# Side-chain changes in a minibinder for an ATP-cone domain

The binder covers a patch of helix and strand on an ATP-cone domain-containing protein from Clostridiaceae, a surface that mixes isoleucines with polar and charged residues. The binder is a 91-residue miniprotein that meets it through helices 1 and 4. Every structure and binding effect described here is computed, not measured.

Target: MKIIKKDGRIQDLEVEKIKNSIWGASKDSNTIINESDLKILTNRVIKIVTEIRGRDGITSSYEVQAIIIESLYKDGFKRIANAYLRY

Starting binder: MSEELARILRKTILLEMINAGKAFSGEEEKDLSEEQKEAFEFFRDRFLDEEEKKILKKVMNDEDVSLKDLKKLDKKIHDRKVEYYEKKKNQ

The predicted pose of the binder on its target:
Amino acid sequence: MKIIKKDGRIQDLEVEKIKNSIWGASKDSNTIINESDLKILTNRVIKIVTEIRGRDGITSSYEVQAIIIESLYKDGFKRIANAYLRY
Amino acid sequence: MSEELARILRKTILLEMINAGKAFSGEEEKDLSEEQKEAFEFFRDRFLDEEEKKILKKVMNDEDVSLKDLKKLDKKIHDRKVEYYEKKKNQ
Repeated sequence: MKIIKKDGRIQDLEVEKIKNSIWGASKDSNTIINESDLKILTNRVIKIVTEIRGRDGITSSYEVQAIIIESLYKDGFKRIANAYLRY
Repeated sequence: MSEELARILRKTILLEMINAGKAFSGEEEKDLSEEQKEAFEFFRDRFLDEEEKKILKKVMNDEDVSLKDLKKLDKKIHDRKVEYYEKKKNQ
């Protein structure tokens, strides 16, 4: 799966970057998230984006952001989700 | 799952219209709310047909929209954005 970055570059979607983005937001919000929850959230993000675009499709950073925010709210990580809303 | 997906698509549609509107217009960034409004209106007025505008209006007014209609509108915006950036990559 490919991803359109915010600056328009098209790259391979890297699962590790999604995980690191959530972990970074947890640090910015002073919320501790364990590795098990981080893995579950990351896998859910991948499952949802694949459902929307297909395994060989193209997503965007904005779509992935929307999925991360909704997944974080669903799991009760409101402080982390709000860190993504600082745009 | 379908309710969660609908919420995701509603958010994605709005964000992507703003982003695509900025990219296609080539406008310099301004403050966030003014820039978002201008980009949104640019995309709406230039690229959506009347049926698609009707669907968008329901999304904006927080009215019920079928998942099928949400997927349709999302695909229109997505395909235009992919086409744009693939064309730009080859310049």

Each round changes the template, the best design so far, and is compared with it. All changes are in the binder.

Round 1. What does p.Leu5Asp + p.Asp74Ala do? Leu5, in helix 1, rests against target Ile52. Asp74, in helix 4, forms a salt bridge with target Arg53 but lies near the like charge of Glu63. Prediction: the variant scores below the template and cannot be placed reliably. Either change could be responsible.

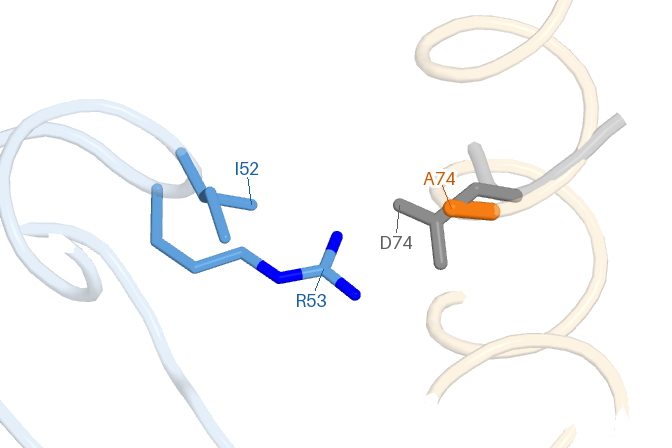
Position 74 in p.Asp74Ala with target Ile52 and Arg53; close-ups show the old side chain in gray, the new in orange and target residues in blue. Each close-up shows one of several predicted models, with close polar atoms joined by dashes; the discussion ignores those that don't recur across predictions.

Round 2. How does p.Glu4Thr + p.Tyr85Pro fare? Glu4, in helix 1, pairs with target Lys74, while Tyr85, in helix 4, covers target Ile4 and Gly8. Prediction: the modelled interaction gets weaker, with an uncertain pose. Proline may disrupt the helix, though the threonine could also contribute.

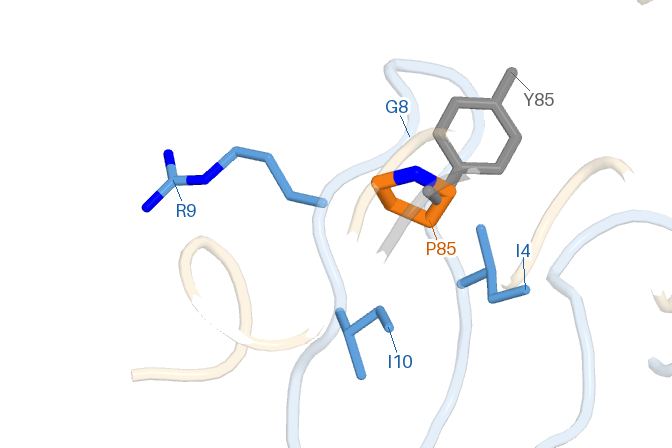
The p.Tyr85Pro change with target Ile4, Gly8, Arg9 and Ile10.

Round 3. What follows from p.Arg7Asn? Arg7, in helix 1, makes a salt bridge with target Glu70. Prediction: the design scores about level with the template, which stays. Asn7 touches and hydrogen-bonds to Glu70, perhaps compensating for the bridge, while binder Lys11 stops packing against that glutamate.

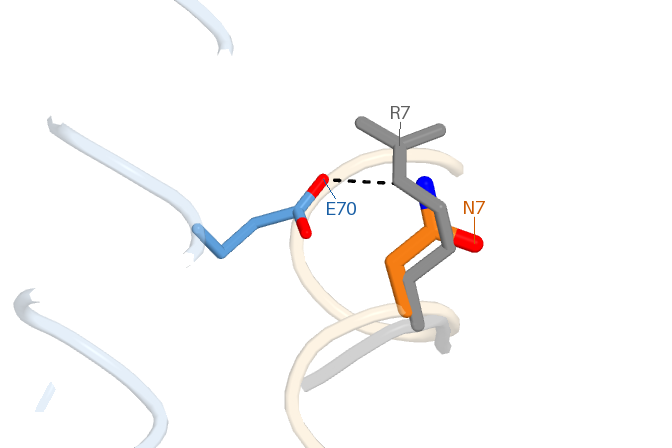
The p.Arg7Asn change with target Glu70.

Round 4. What happens when p.Glu16Arg reverses a charge? Glu16, in helix 1, hydrogen-bonds to target Ser60. Prediction: the variant is expected to bind worse, and its placement is unreliable. Arginine's side chain cannot accept a hydrogen bond as glutamate's does, which may matter here.

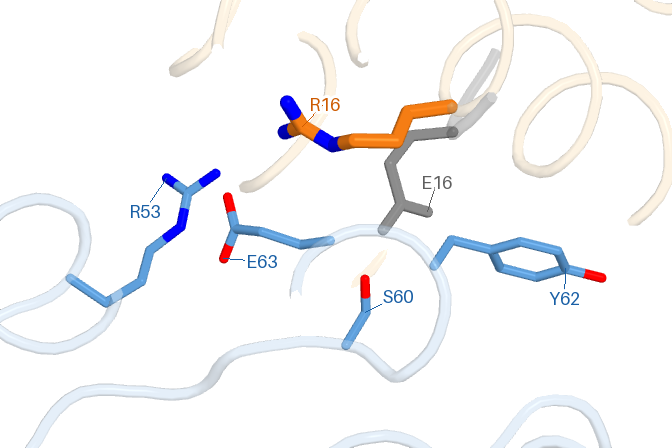
The p.Glu16Arg change with target Arg53, Ser60, Tyr62 and Glu63.

Round 5. How does the shorter acid of p.Glu86Asp compare? Glu86, in helix 4, only grazes target Ile10 and Ile58. Prediction: the design scores much the same, and the template stays. The pose is doubtful, so this is weak evidence that the position is tolerant.

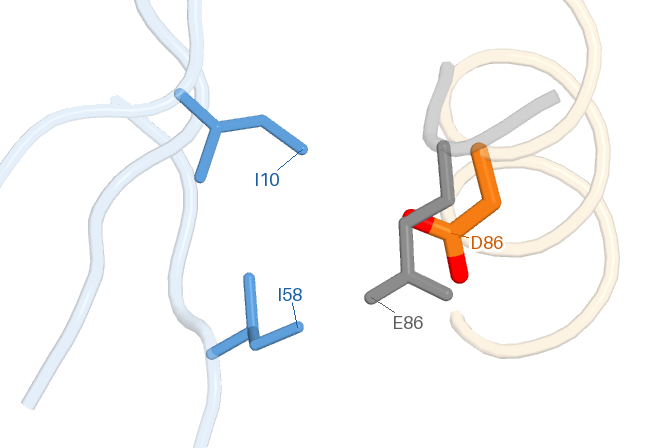
The p.Glu86Asp change with target Ile10 and Ile58.

Round 6. What comes of p.Ile8Lys + p.Glu16Arg? Ile8, in helix 1, nestles among target Ile48, Ile67 and Glu70, and Glu16 bonds to target Ser60. Prediction: the pair scores below the template, with no dependable pose. Burying lysine among isoleucines is probably costly, but Arg16 already does worse alone.

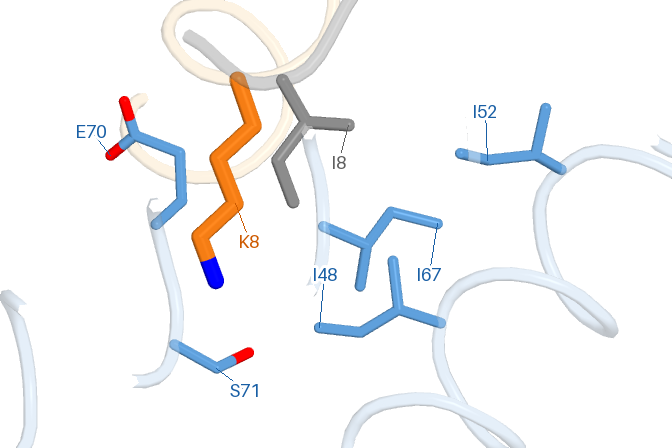
The p.Ile8Lys change, laid onto the earlier design's pose, with target Ile48, Ile52, Ile67, Glu70 and Ser71.

Round 7. What is the effect of p.Leu5Arg? Leu5 makes a hydrophobic contact with target Ile52. Prediction: the modelled interaction holds about steady, and the template stays. Arg5 still lies against Ile52 and adds a salt bridge to target Glu51, while binder Arg7 settles against target Glu70. Arginine's long stem may stand in for leucine.

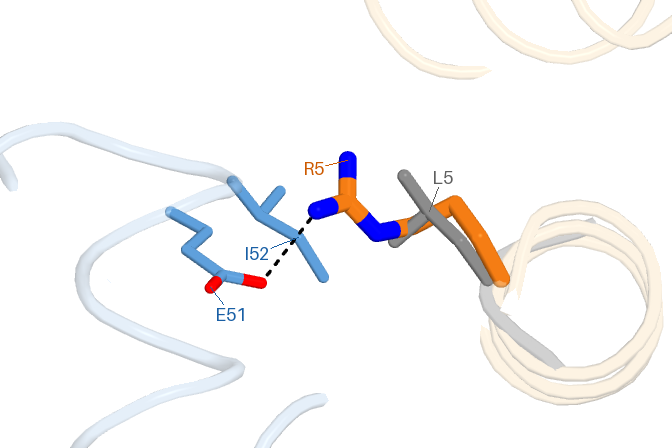
The p.Leu5Arg change with target Glu51 and Ile52.

Round 8. How does a ring fare in p.Val82Tyr? Val82, in helix 4, sits against Ile58 on a target strand. Prediction: the design is expected to bind worse, and its position is uncertain. Tyrosine may be too bulky for this spot.

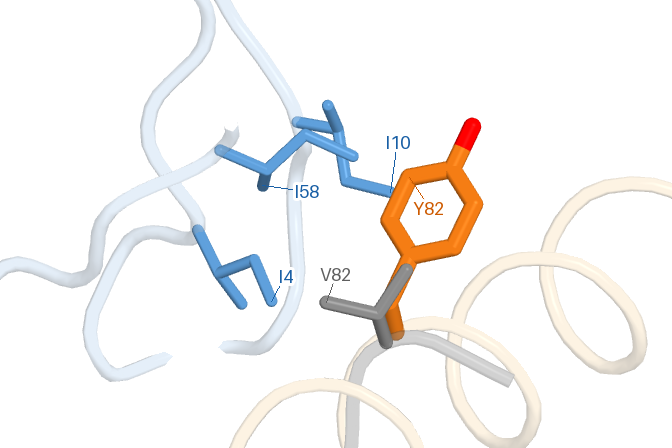
The p.Val82Tyr change with target Ile4, Ile10 and Ile58.

Round 9. What does p.Ile8Asn + p.His78Tyr bring? Ile8 contacts target Ile48, Ile67 and Glu70. His78, in helix 4, leans on target Arg53 and hydrogen-bonds to the backbone of Ile58. Prediction: the modelled interaction gets weaker, and no reliable pose emerges. Losing either the hydrophobic fit or the backbone bond could explain it.

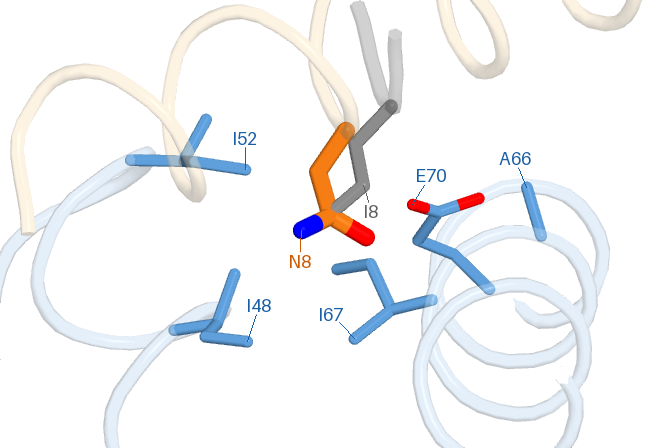
The p.Ile8Asn change with target Ile48, Ile52, Ala66, Ile67 and Glu70.

Round 10. Where does p.Glu16Asp + p.Asp74Val lead? Glu16 bonds to target Ser60, and Asp74 pairs with target Arg53 near Glu63. Prediction: this variant scores below the template, with an unsettled pose. Aspartate may be too short to reach Ser60, but the two changes cannot be separated.

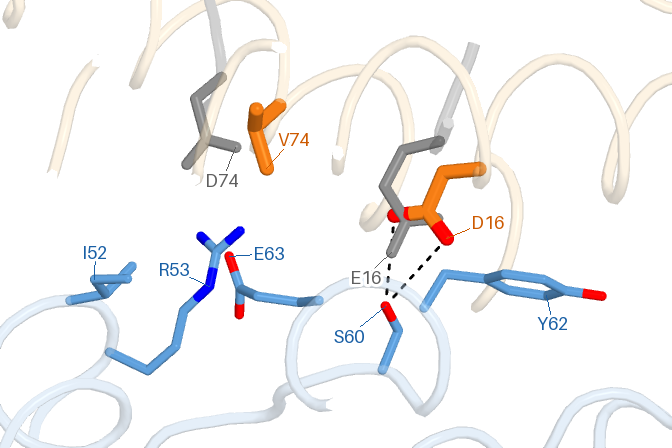
The p.Glu16Asp + p.Asp74Val changes with target Ile52, Arg53, Ser60, Tyr62 and Glu63.

Round 11. What about p.Lys11Met + p.Lys81Tyr? Lys11, in helix 1, touches target Ala66 and forms a salt bridge with Glu70. Lys81, in helix 4, merely brushes target Ile4, Ser60 and Tyr62. Prediction: the design is expected to bind far better and becomes the template. Met11 lies against Ala66 and Ile69, and Tyr81 makes firm contact with the residues that lysine brushed. Binder Arg7, Leu15 and His78 also gain packing against target Glu70, Tyr62 and Thr59, respectively. Better coverage of nonpolar surface is a likely reason, though neither change is tested alone.

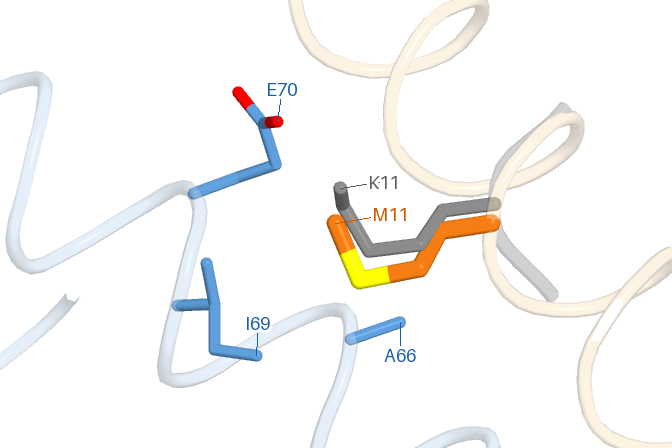
The p.Lys11Met change with target Ala66, Ile69 and Glu70.

Round 12. How does p.Glu4Phe + p.Asp74Leu compare? Glu4 forms a salt bridge with target Lys74, and Asp74 forms one with target Arg53 while sitting near Glu63. Prediction: the pair scores above the template and is carried forward. Phe4 spreads across target Ile48, Glu70, Ser71 and Lys74, while Leu74 only skims Arg53 and Glu63. The ring's packing, relief of the repulsion with Glu63, or both may outweigh the lost bridges.

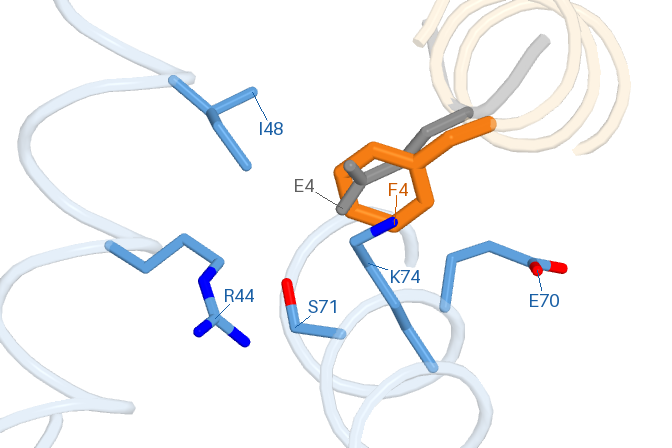
The p.Glu4Phe change with target Arg44, Ile48, Glu70, Ser71 and Lys74.

Round 13. What does branching do in p.Met11Leu? In the current template, Met11 contacts target Ala66, Ile69 and Glu70. Prediction: the modelled interaction is essentially unchanged, and methionine stays. Leu11 keeps the contacts with Ala66 and Ile69, suggesting that either hydrophobic side chain serves.

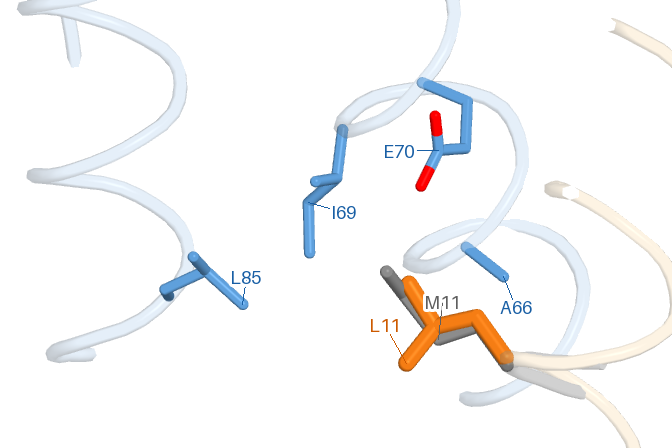
The p.Met11Leu change with target Ala66, Ile69, Glu70 and Leu85.

Round 14. What happens when p.Asn19Gly removes a side chain? Asn19, in helix 1, touches and hydrogen-bonds to target Tyr62. Prediction: the modelled interaction gets stronger, making this the new template. Gly19 hardly reaches Tyr62, but binder Glu16 now lies against that ring and is no longer close to target Glu63. Binder Leu15 gains contact with target Gln65. The freed space may let these neighbours settle more favorably.

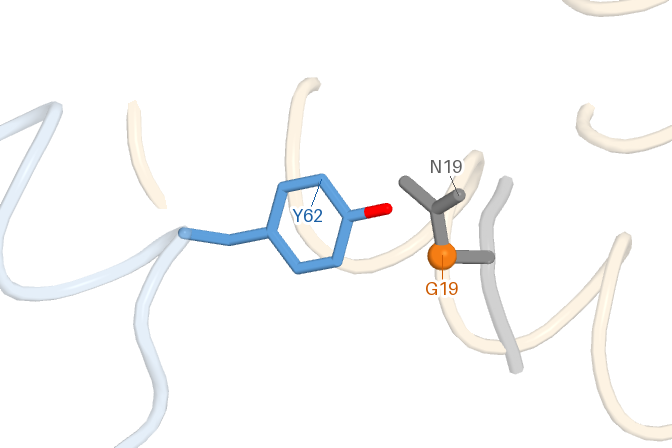
The p.Asn19Gly change with target Tyr62.

Round 15. How does the smaller side chain of p.Val82Ala fare? Val82 now rests on target Ile4 and Ile58. Prediction: the variant scores far below the template. Ala82 scarcely reaches either isoleucine, and binder Glu16 again approaches the like charge of target Glu63. Together with round 8, this suggests a site suited to a mid-sized hydrophobic residue.

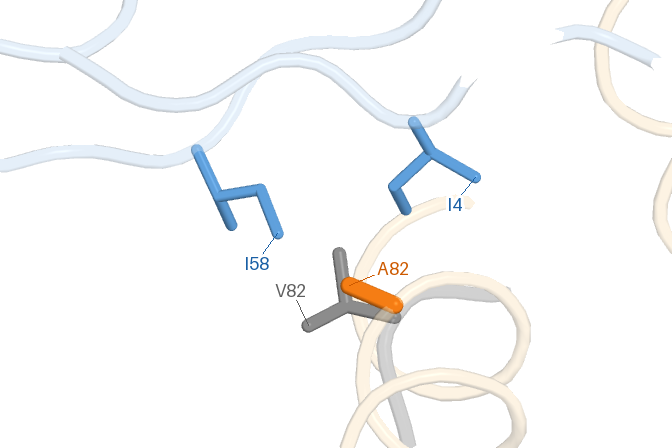
The p.Val82Ala change with target Ile4 and Ile58.

Round 16. What results from p.Leu15Gly + p.Ala23Asn? Both lie in helix 1, where Leu15 covers target Tyr62, Gln65 and Ala66, and Ala23 has no lasting target contact. Prediction: the design is expected to bind worse. Gly15 only grazes Tyr62, and Asn23 makes no stable contact. Binder Ile8 trades target Ile48 for Ala66, and Glu16 moves against target Ser60. Losing leucine's packing is a plausible cause, although it is not isolated.

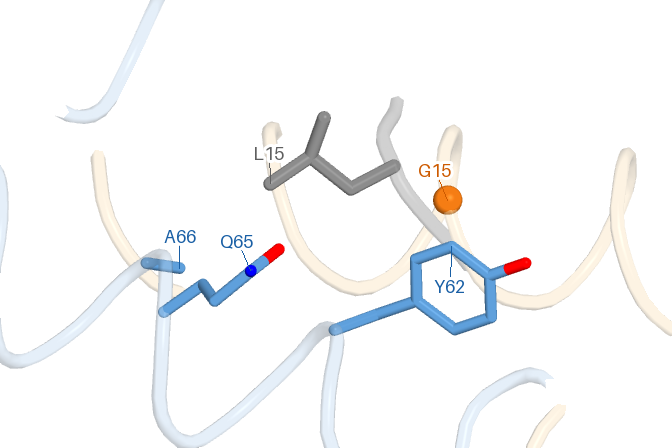
The p.Leu15Gly change with target Tyr62, Gln65 and Ala66.

The best design is the template from round 14, carrying p.Glu4Phe + p.Lys11Met + p.Asn19Gly + p.Asp74Leu + p.Lys81Tyr. It is predicted to bind far better than the starting binder, with a confidently modelled interface.

Final binder: MSEFLARILRMTILLEMIGAGKAFSGEEEKDLSEEQKEAFEFFRDRFLDEEEKKILKKVMNDEDVSLKDLKKLLKKIHDRYVEYYEKKKNQ

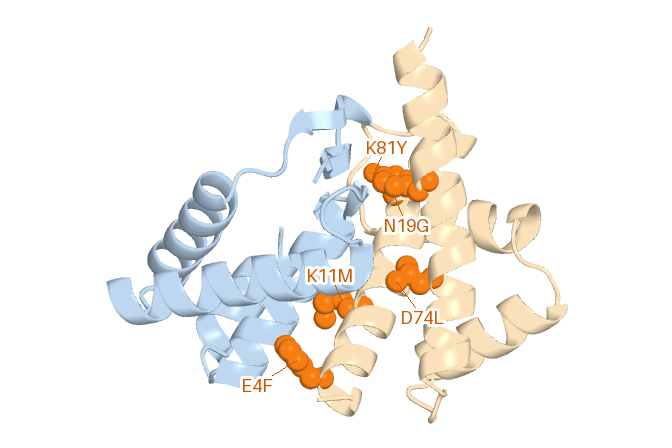
The final complex, with the target pale blue, the binder pale orange and side chains that differ from the start shown as orange spheres.

What does this target want? Along the binder's helix 1, the predictions favor hydrophobic coverage: Phe4 and Ile8 around target Ile48, methionine or leucine at 11 over Ala66 and Ile69, and Leu15 over Tyr62. They also favor keeping Glu16 for its bond to target Ser60, with glycine at 19. Position 5 accepts leucine or arginine, and position 7 arginine or asparagine.

Along helix 4, the favored design has Tyr81 against target Ile4, Ser60 and Tyr62, and Val82 against Ile4 and Ile58. It keeps His78 bonded to the target backbone and Tyr85 over target Ile4 and Gly8. Salt bridges from binder positions 4, 11 and 74 appear dispensable when accompanied by new packing.

The predictions argue most directly against alanine or tyrosine at 82 and arginine at 16. Polar residues at 8, glycine at 15 and proline at 85 also look risky, though that evidence comes only from paired changes.